# Fitting an antibody to a VOC family protein

A phenylalanine on one of the target's strands lay between the two halves of an antibody Fv, touched by heavy-chain and light-chain residues alike. The target was a VOC family protein from Bacteroidota, possibly a single domain of it. Nothing was measured in a lab: all structures and outcomes were computed.

Target sequence: MSTRLLPTLSVRRGKEAVDFYKKAFNAFEIMMVADPEGNIVAELAIDEVHFIVADEAPDYGNYSPESLSGTTIRMGLEVDDPDGVAAQAVASGAQEVYPVADQSYGYRLGCIEDPFGHRWEIFKKLQ

Starting antibody: VH: EVQLVQSGAEVKKPGASVKVSCKASGYDIDDYLIYWVRQAPGQGLEWIGEIDTFWDYTNFNEKFKSRATLTVDTSTSTAYLELSSLRSEDTAVYYCARKGPRMYWGQGTLVTVSS VL: DIQMTQSPSSLSASVGDRVTITCKASQNIDFYLAWFQQKPGKAPKGLIYSAKNLFSGVPSRFSGSGSGTDFTLTISSLQPEDFATYYCQQTYDDTYTFGQGTKVEIK

Predicted structure:
Amino acid sequence: MSTRLLPTLSVRRGKEAVDFYKKAFNAFEIMMVADPEGNIVAELAIDEVHFIVADEAPDYGNYSPESLSGTTIRMGLEVDDPDGVAAQAVASGAQEVYPVADQSYGYRLGCIEDPFGHRWEIFKKLQ
Amino acid sequence: EVQLVQSGAEVKKPGASVKVSCKASGYDIDDYLIYWVRQAPGQGLEWIGEIDTFWDYTNFNEKFKSRATLTVDTSTSTAYLELSSLRSEDTAVYYCARKGPRMYWGQGTLVTVSS
Amino acid sequence: DIQMTQSPSSLSASVGDRVTITCKASQNIDFYLAWFQQKPGKAPKGLIYSAKNLFSGVPSRFSGSGSGTDFTLTISSLQPEDFATYYCQQTYDDTYTFGQGTKVEIK
């Protein structure tokens, strides 16, 4: 077994967030469980890249961007078509933070903010 | 390469139990959920249940919940479906699959229940 | 249980034809719909998840559409290897109900 990184994105409205990532990024739902109150934990895959979405748990120190009025990380998503992926995310309810464009540091890159406050840099390398 | 290899065909009498194995190779069995379906002769597909050992999670079709057990032995990378109190209508080919953006399927295990 | 009804039960088609299969759910299942292909004596193969997303490795001649209760699988140009039975499956709730299947046969 090799080391893998499996980020957990804390959100409010976990079920809605899962639905958004499925629509916005064509994420595949590997697994989802809910407690009796409807709080969820889900593992999703965009192609072979896995991440977790979970309803925030402030009592355990796990806060969403909506609770913090900001985020500490941003998710970099390297794709073949950053223009198309960003457009699909916006059509699914994300807001454009800045448009996909060629950047001086050698990427075609843009940024969207999802409805749950997480930010996604969507990019490819320039040749 | 990812492969799922199932145990061989079984013949059982009504009231008995059967345990079908599904050995995974080419990936860590903890990384994906195992999905079980069956197909009676000449019939469509029927979902039985699913198991994920990483999340300690199982879920069953209500039809099978009282008779079916899903387990995974991570040391042997093998998933198991056990079905008890067999009836003739349980005669079917049983399939395991790895649930994911690319699905891999076992070859199927014929279970025949006859008196 | 959410019932899934496919139409037609069977159809005959020629190589190169555009083939359309429909699946109707007994209640709103949003976009939680998968499509599978199965050849005789073989395991099923995943084609479509979440109504329109291709599983990895599936040819682009397959496409899915629909939401709510009405869903469609389309094969844009039927190939010899596409003669098979096709099943839809709702993935909305934990009963994971399959449709009864649609057999696509050589004309």

Numbering runs sequentially along each chain, not by an antibody scheme. Each mutant was compared with the parent, meaning the best design up to that point.

## 1. Heavy-chain L33D + D52E + P101F, light-chain Y32F

Heavy-chain L33D + D52E + P101F with light-chain Y32F was expected to weaken the complex greatly. No reliable pose emerged, so only the old contacts offered clues. Heavy-chain L33 had grazed target I30, D52 had sat near the like-charged target E43, and P101 had rested on target F28, A45 and D47. Light-chain Y32 had hydrogen-bonded to target K15 and D19, which phenylalanine's ring cannot do. No single swap could be blamed, and the starting design remained the parent.

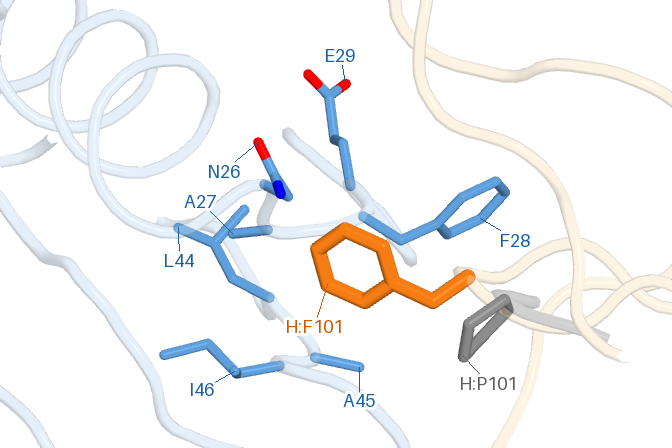
Heavy-chain P101F laid onto the parent's pose near target F28 and A45, with the old side chain gray, the new one orange and target residues blue. Throughout, dashed lines are the polar contacts of just the one model drawn; the text counts only contacts that most of the models share.

## 2. Light-chain N53T

With light-chain N53T, the predicted grip on the target tightened. This CDR-L2 position lay against N26, in a target loop, before and after the swap, while light-chain Y32 lost its packing on target K22. Threonine's branched, less flexible side chain may have suited the spot, but the contacts did not explain the gain. This mutant became the parent.

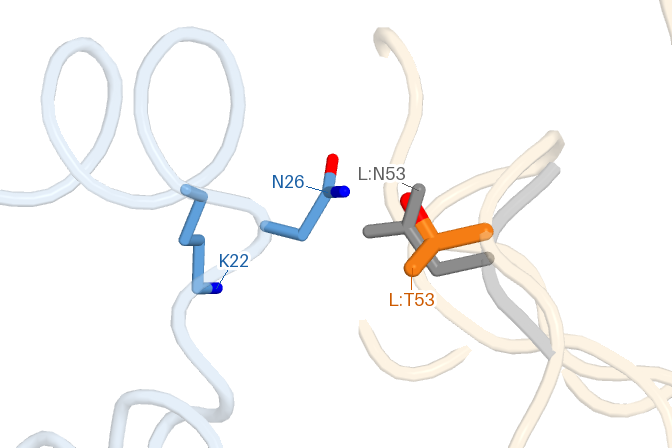
Light-chain N53T with target K22 and N26.

## 3. Heavy-chain M103F

The sequence containing heavy-chain M103F was predicted to bind about as tightly as the parent. The CDR-H3 methionine had no lasting contact with the target, and the new ring only brushed target F28, apparently too lightly to matter. The swap was not kept.

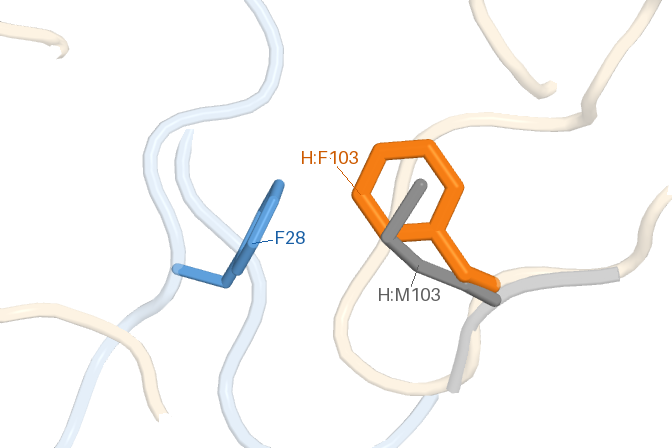
Heavy-chain M103F with target F28.

## 4. Light-chain F31M

What light-chain F31M did to predicted binding was weaken it. The CDR-L1 phenylalanine had lain across D19, K22 and K23 on a target helix. Methionine held on to the lysines but lost D19, although light-chain Y32 regained its packing on K22. A broad, rigid ring probably covered this surface better than a flexible chain, and the parent was retained.

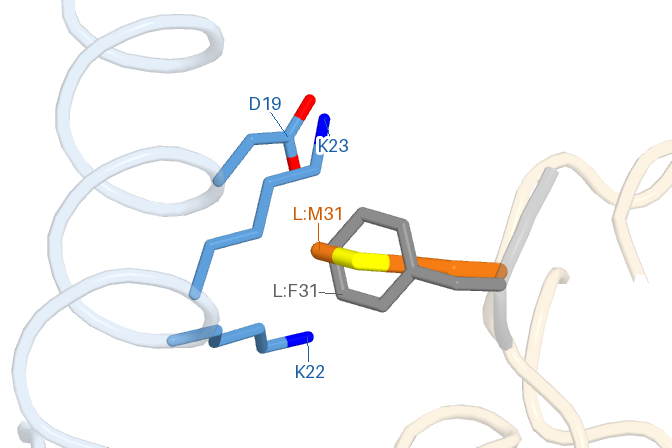
Light-chain F31M with target D19, K22 and K23.

## 5. Heavy-chain L33Q + D52Y + D56N, light-chain S50N

For heavy-chain L33Q + D52Y + D56N with light-chain S50N, the computed verdict was an improved binder. In CDR-H2, D52Y replaced an acid near target E43 with a tyrosine that hydrogen-bonded to it and packed on target I30, M31 and E43. In CDR-L2, serine had only grazed target K22, whereas asparagine packed on it and hydrogen-bonded to the backbone of target A27.

Heavy-chain Q33 lightly touched target I30 and M31, and position 56 stayed out of steady contact. Elsewhere, heavy-chain D31 gained packing on target R4, and heavy-chain Y32 lost it on target I30. Relieved repulsion and new hydrogen bonds were plausible causes, but no swap was tested alone. All four passed into the new parent.

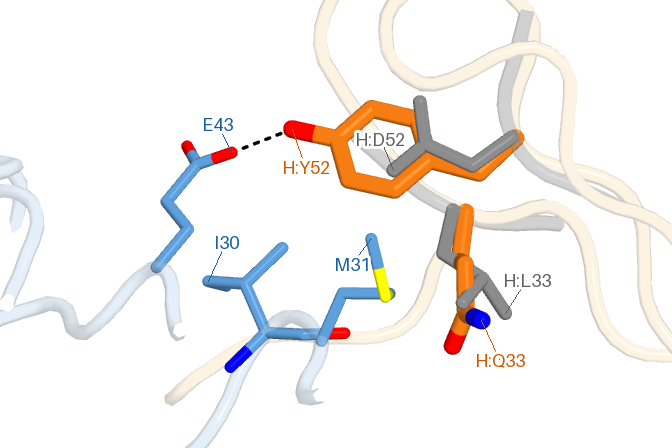
Heavy-chain D52Y + L33Q with target I30, M31 and E43.

## 6. Light-chain D94N

Light-chain D94N was expected to leave the complex essentially unchanged. Neither side chain at this CDR-L3 position made steady contact with the target, so the lost charge probably had little to act on. The parent stayed.

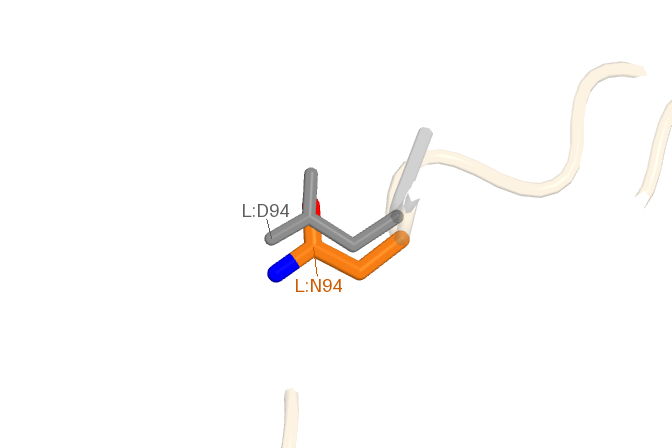
Light-chain D94N, with no target residue near enough to draw.

## 7. Heavy-chain D31E + Y52R + G100Y + P101N

With heavy-chain D31E + Y52R + G100Y + P101N, the modelled grip loosened sharply, and the mutant could not be placed with confidence. The swaps lengthened the acid that formed a salt bridge with target R4, removed the ring on target I30 and M31, and replaced the compact CDR-H3 glycine and proline beside target F28. Any of these could have contributed, and none was kept.

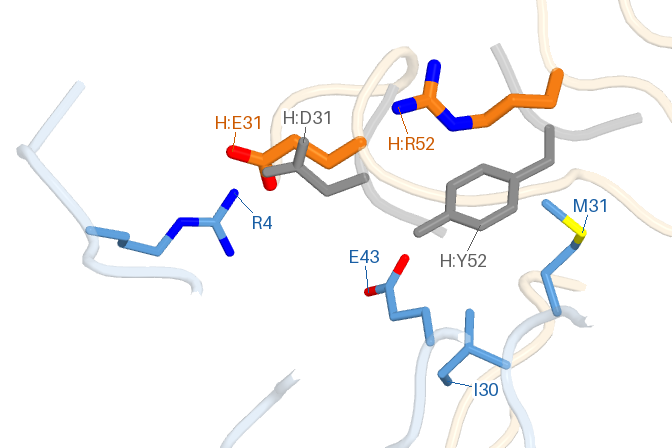
Heavy-chain Y52R + D31E laid onto the parent's pose near target R4, I30, M31 and E43.

## 8. Heavy-chain M103F

The sequence containing heavy-chain M103F, now made on the newer parent, was predicted to bind with about the same tightness. This time neither methionine nor phenylalanine steadily reached the target, suggesting that the position lay outside the working interface. Methionine was retained.

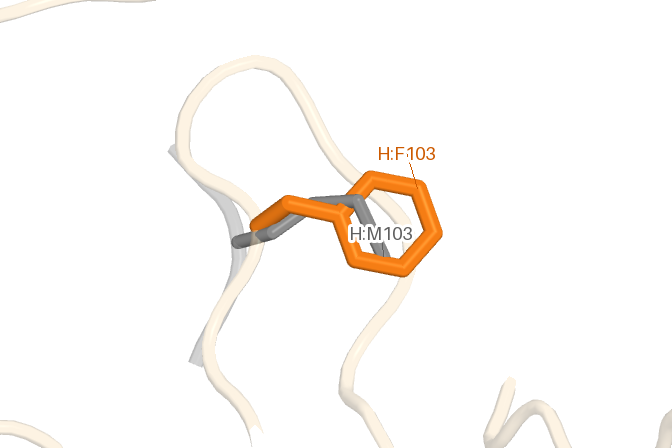
Heavy-chain M103F, with no target residue within drawing range.

## 9. Heavy-chain Y57F

What heavy-chain Y57F did to computed binding was leave it much as it was. Either ring at this CDR-H2 position packed on target M31 and V33. These nonpolar side chains offer little to a hydroxyl, which probably made it dispensable. The parent kept its tyrosine.

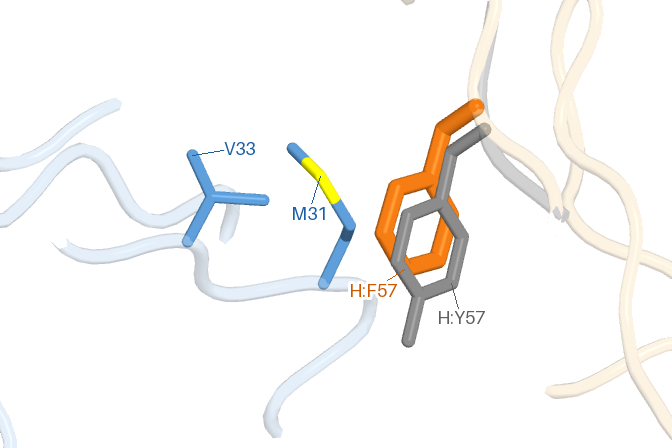
Heavy-chain Y57F with target M31 and V33.

## 10. Light-chain Y49R

The predicted verdict on light-chain Y49R was a severely impaired binder. This framework tyrosine had packed on target F28 and hydrogen-bonded to the backbone of target N26. Arginine did the same and also bonded to the A27 backbone, while heavy-chain R98 gained a salt bridge with target E48 and heavy-chain Y32 regained target I30.

However, light-chain N50 lost its hold on target K22 and A27, and heavy-chain Y57 lost target V33. The tyrosine ring may have seated the interface in a way that arginine could not, whatever new bonds it formed. The swap was dropped.

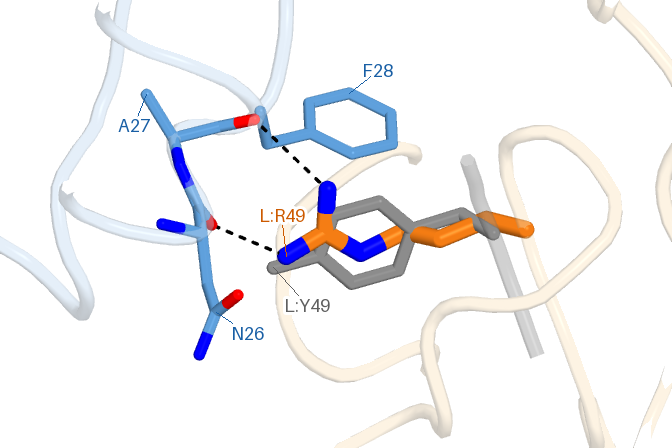
Light-chain Y49R with target N26, A27 and F28.

## 11. Heavy-chain P101L, light-chain F31I + Y32R + N50E

Heavy-chain P101L with light-chain F31I + Y32R + N50E was expected to weaken the complex substantially. Heavy-chain L101 kept target F28 and D47 but lost A45, and light-chain I31 had no steady hold on the helix. Light-chain R32 gave up tyrosine's hydrogen bond to target D19 for a salt bridge with target E29, near the like-charged K15 and K22. Light-chain E50 paired with target K22 but lost the A27 backbone bond and approached the like-charged E29.

Light-chain Y49 also lost its bond to target N26, and CDR-H2 packing shifted. On this mixed-charge surface each new salt bridge came with a likely repulsion, though the damage could not be assigned to one swap. The parent stood.

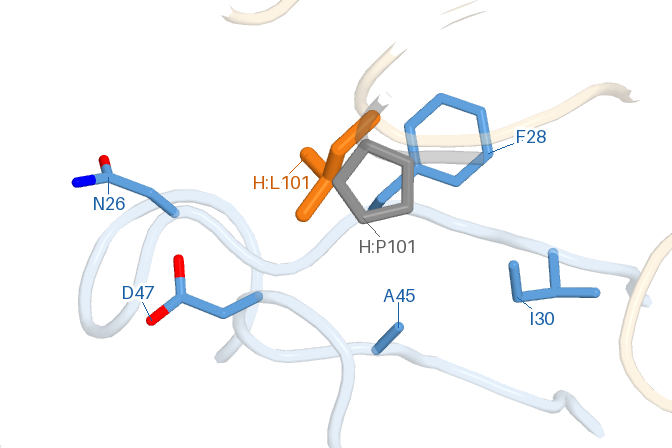
Heavy-chain P101L with target F28, A45 and D47.

## 12. Heavy-chain G100L

With heavy-chain G100L, the predicted grip loosened drastically, leaving no trustworthy pose. This CDR-H3 glycine had just brushed target F28 and I30. There may have been no room for a side chain, or the loop may have needed a backbone shape that glycine adopts easily. Glycine stayed.

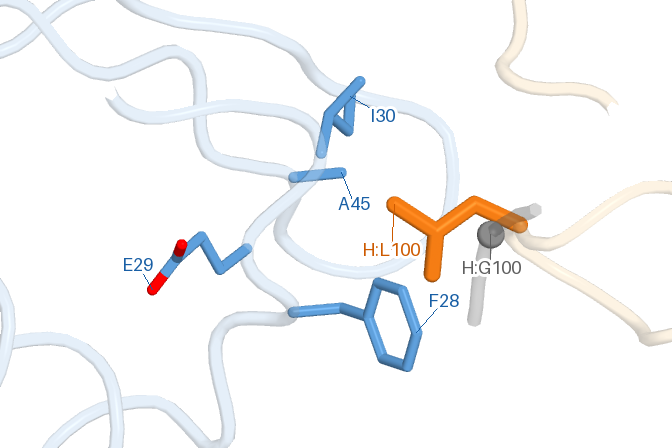
Heavy-chain G100L with target F28 and I30.

## 13. Heavy-chain Y32L + Y52R + F54Y + G100N

The sequence containing heavy-chain Y32L + Y52R + F54Y + G100N was predicted to bind far more loosely. In CDR-H1, leucine lost tyrosine's hydrogen bonds to target E48 and H50 and made no steady contact of its own. R52 formed a salt bridge with target E43 and kept I30, but no longer packed on M31. Y54 lay on target L6 as phenylalanine had, N100 only skimmed target F28, I30 and E48, and heavy-chain W55 lost target V41. The lost aromatic contacts and the replaced glycine were all suspects, and the mutant was set aside.

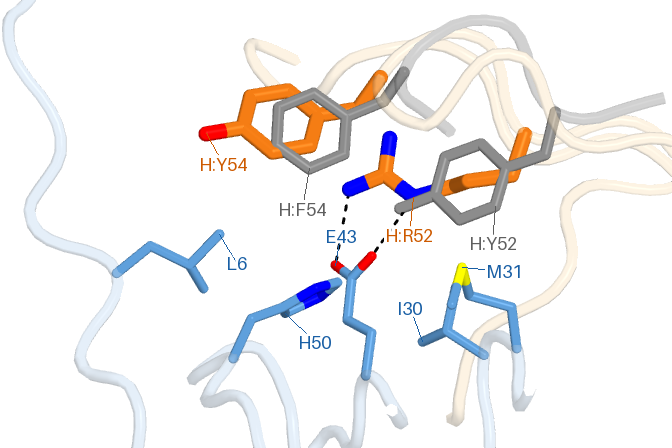
Heavy-chain Y52R + F54Y with target L6, I30, M31 and E43.

## 14. Heavy-chain Q33A

What heavy-chain Q33A did to predicted binding was strengthen it. The CDR-H1 glutamine had grazed target I30 and M31, and alanine grazed only I30, so no new contact explained the gain. Perhaps a small nonpolar residue sat more easily beside this hydrophobic patch than a long polar one. This mutant became the parent.

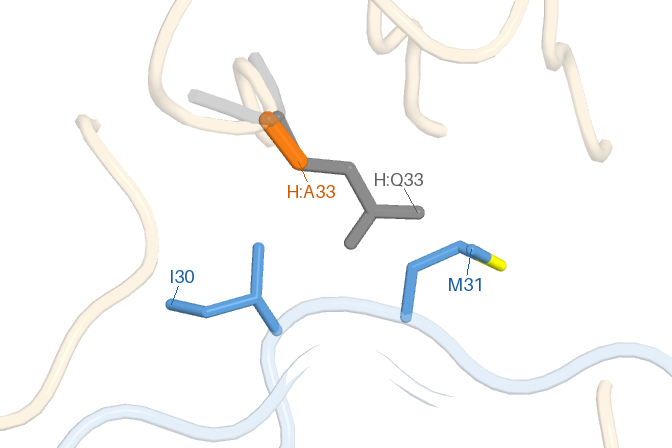
Heavy-chain Q33A with target I30 and M31.

## 15. Heavy-chain P101W

For heavy-chain P101W, the computed verdict was a greatly impaired binder. Proline had nestled against target F28, A45 and D47. Tryptophan lay on the acidic target loop residues D47 and E48 instead, and heavy-chain K99 also lost its packing on F28. Proline's compact, rigid ring probably fitted the site and shaped CDR-H3, consistent with the earlier losses in mutants carrying phenylalanine, asparagine or leucine here. Proline was kept.

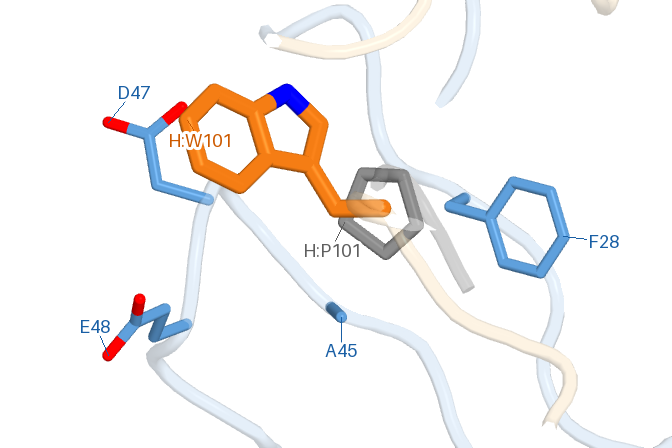
Heavy-chain P101W with target F28, A45, D47 and E48.

## 16. Light-chain N50I

Light-chain N50I was expected to weaken the complex considerably. Isoleucine still packed on target K22, but its nonpolar side chain could not hydrogen-bond to the backbone of target A27. That bond, also missing with serine and glutamate, was probably asparagine's main contribution. The parent was retained.

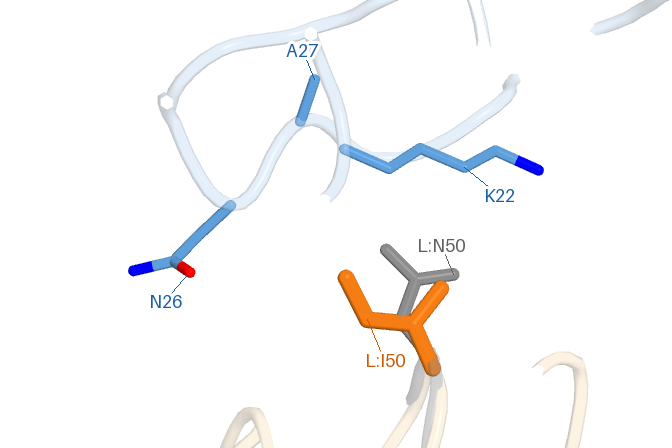
Light-chain N50I with target K22, N26 and A27.

## 17. Light-chain Y49L

With light-chain Y49L, the modelled grip loosened greatly, and no dependable pose was found. Leucine offered neither an aromatic ring for target F28 nor a hydroxyl for the target N26 backbone. Together with the arginine result, this suggested that hydrophobicity or hydrogen bonding alone could not replace tyrosine. The swap was not kept.

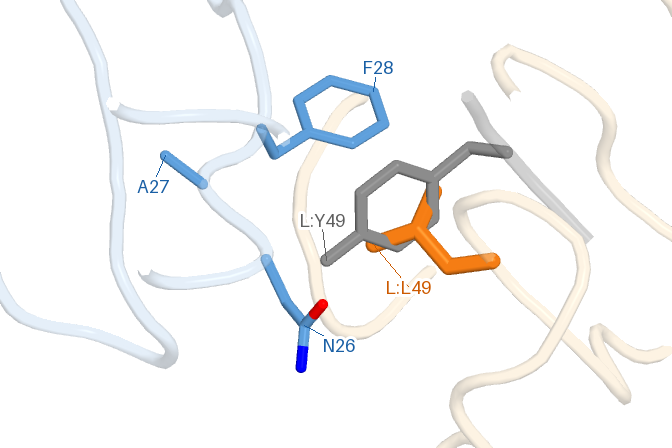
Light-chain Y49L with target N26, A27 and F28.

## The resulting design

The best design was mutant 14, which differed from the start by heavy-chain L33A + D52Y + D56N and light-chain S50N + N53T. It was predicted to bind far better than the starting antibody, with a confidently modelled interface.

Final sequence: VH: EVQLVQSGAEVKKPGASVKVSCKASGYDIDDYAIYWVRQAPGQGLEWIGEIYTFWNYTNFNEKFKSRATLTVDTSTSTAYLELSSLRSEDTAVYYCARKGPRMYWGQGTLVTVSS VL: DIQMTQSPSSLSASVGDRVTITCKASQNIDFYLAWFQQKPGKAPKGLIYNAKTLFSGVPSRFSGSGSGTDFTLTISSLQPEDFATYYCQQTYDDTYTFGQGTKVEIK

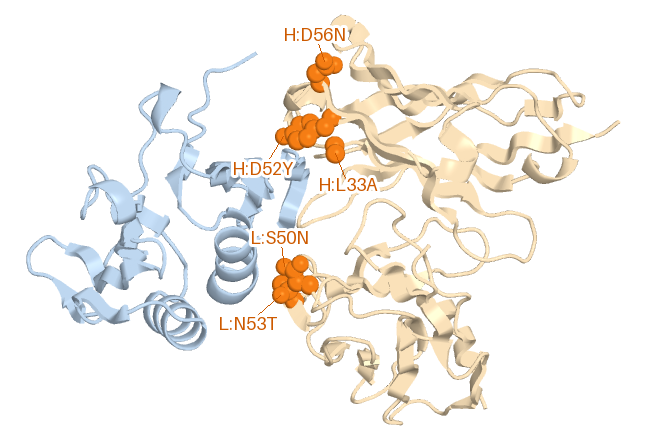
The whole final complex, with the target pale blue, the binder pale orange and side chains that differ from the start shown as orange spheres.

## What this target wants from a binder

The predictions favored a close fit around target F28, with glycine and proline at heavy-chain 100 and 101 and tyrosine at light-chain 49. Heavy-chain K99 and light-chain F55 completed that enclosure. At the adjoining target loop, they favored light-chain N50 for its bond to the A27 backbone, and light-chain T53 against N26.

On the strands bearing target I30, M31, V33 and E43, the favored design presented aromatics at heavy-chain 52, 55 and 57, with a small alanine at 33. Y52 and W55 also hydrogen-bonded to E43, while position 57 accepted either tyrosine or phenylalanine. On the target helix, light-chain F31 was preferred to methionine, and light-chain Y32 bonded to K15 and D19. Heavy-chain D31, Y32 and F54 engaged target R4, E48 with H50, and L6, respectively, though none was varied alone.

The predictions argued against bulk at heavy-chain 100 or 101, losing the tyrosine at light-chain 49, and a nonpolar residue at light-chain 50. Less certainly, they discouraged an acid facing target E43 and trading rings or backbone hydrogen bonds for salt bridges. Swaps at heavy-chain 103 and light-chain 94, which made little or no contact, brought no predicted gain.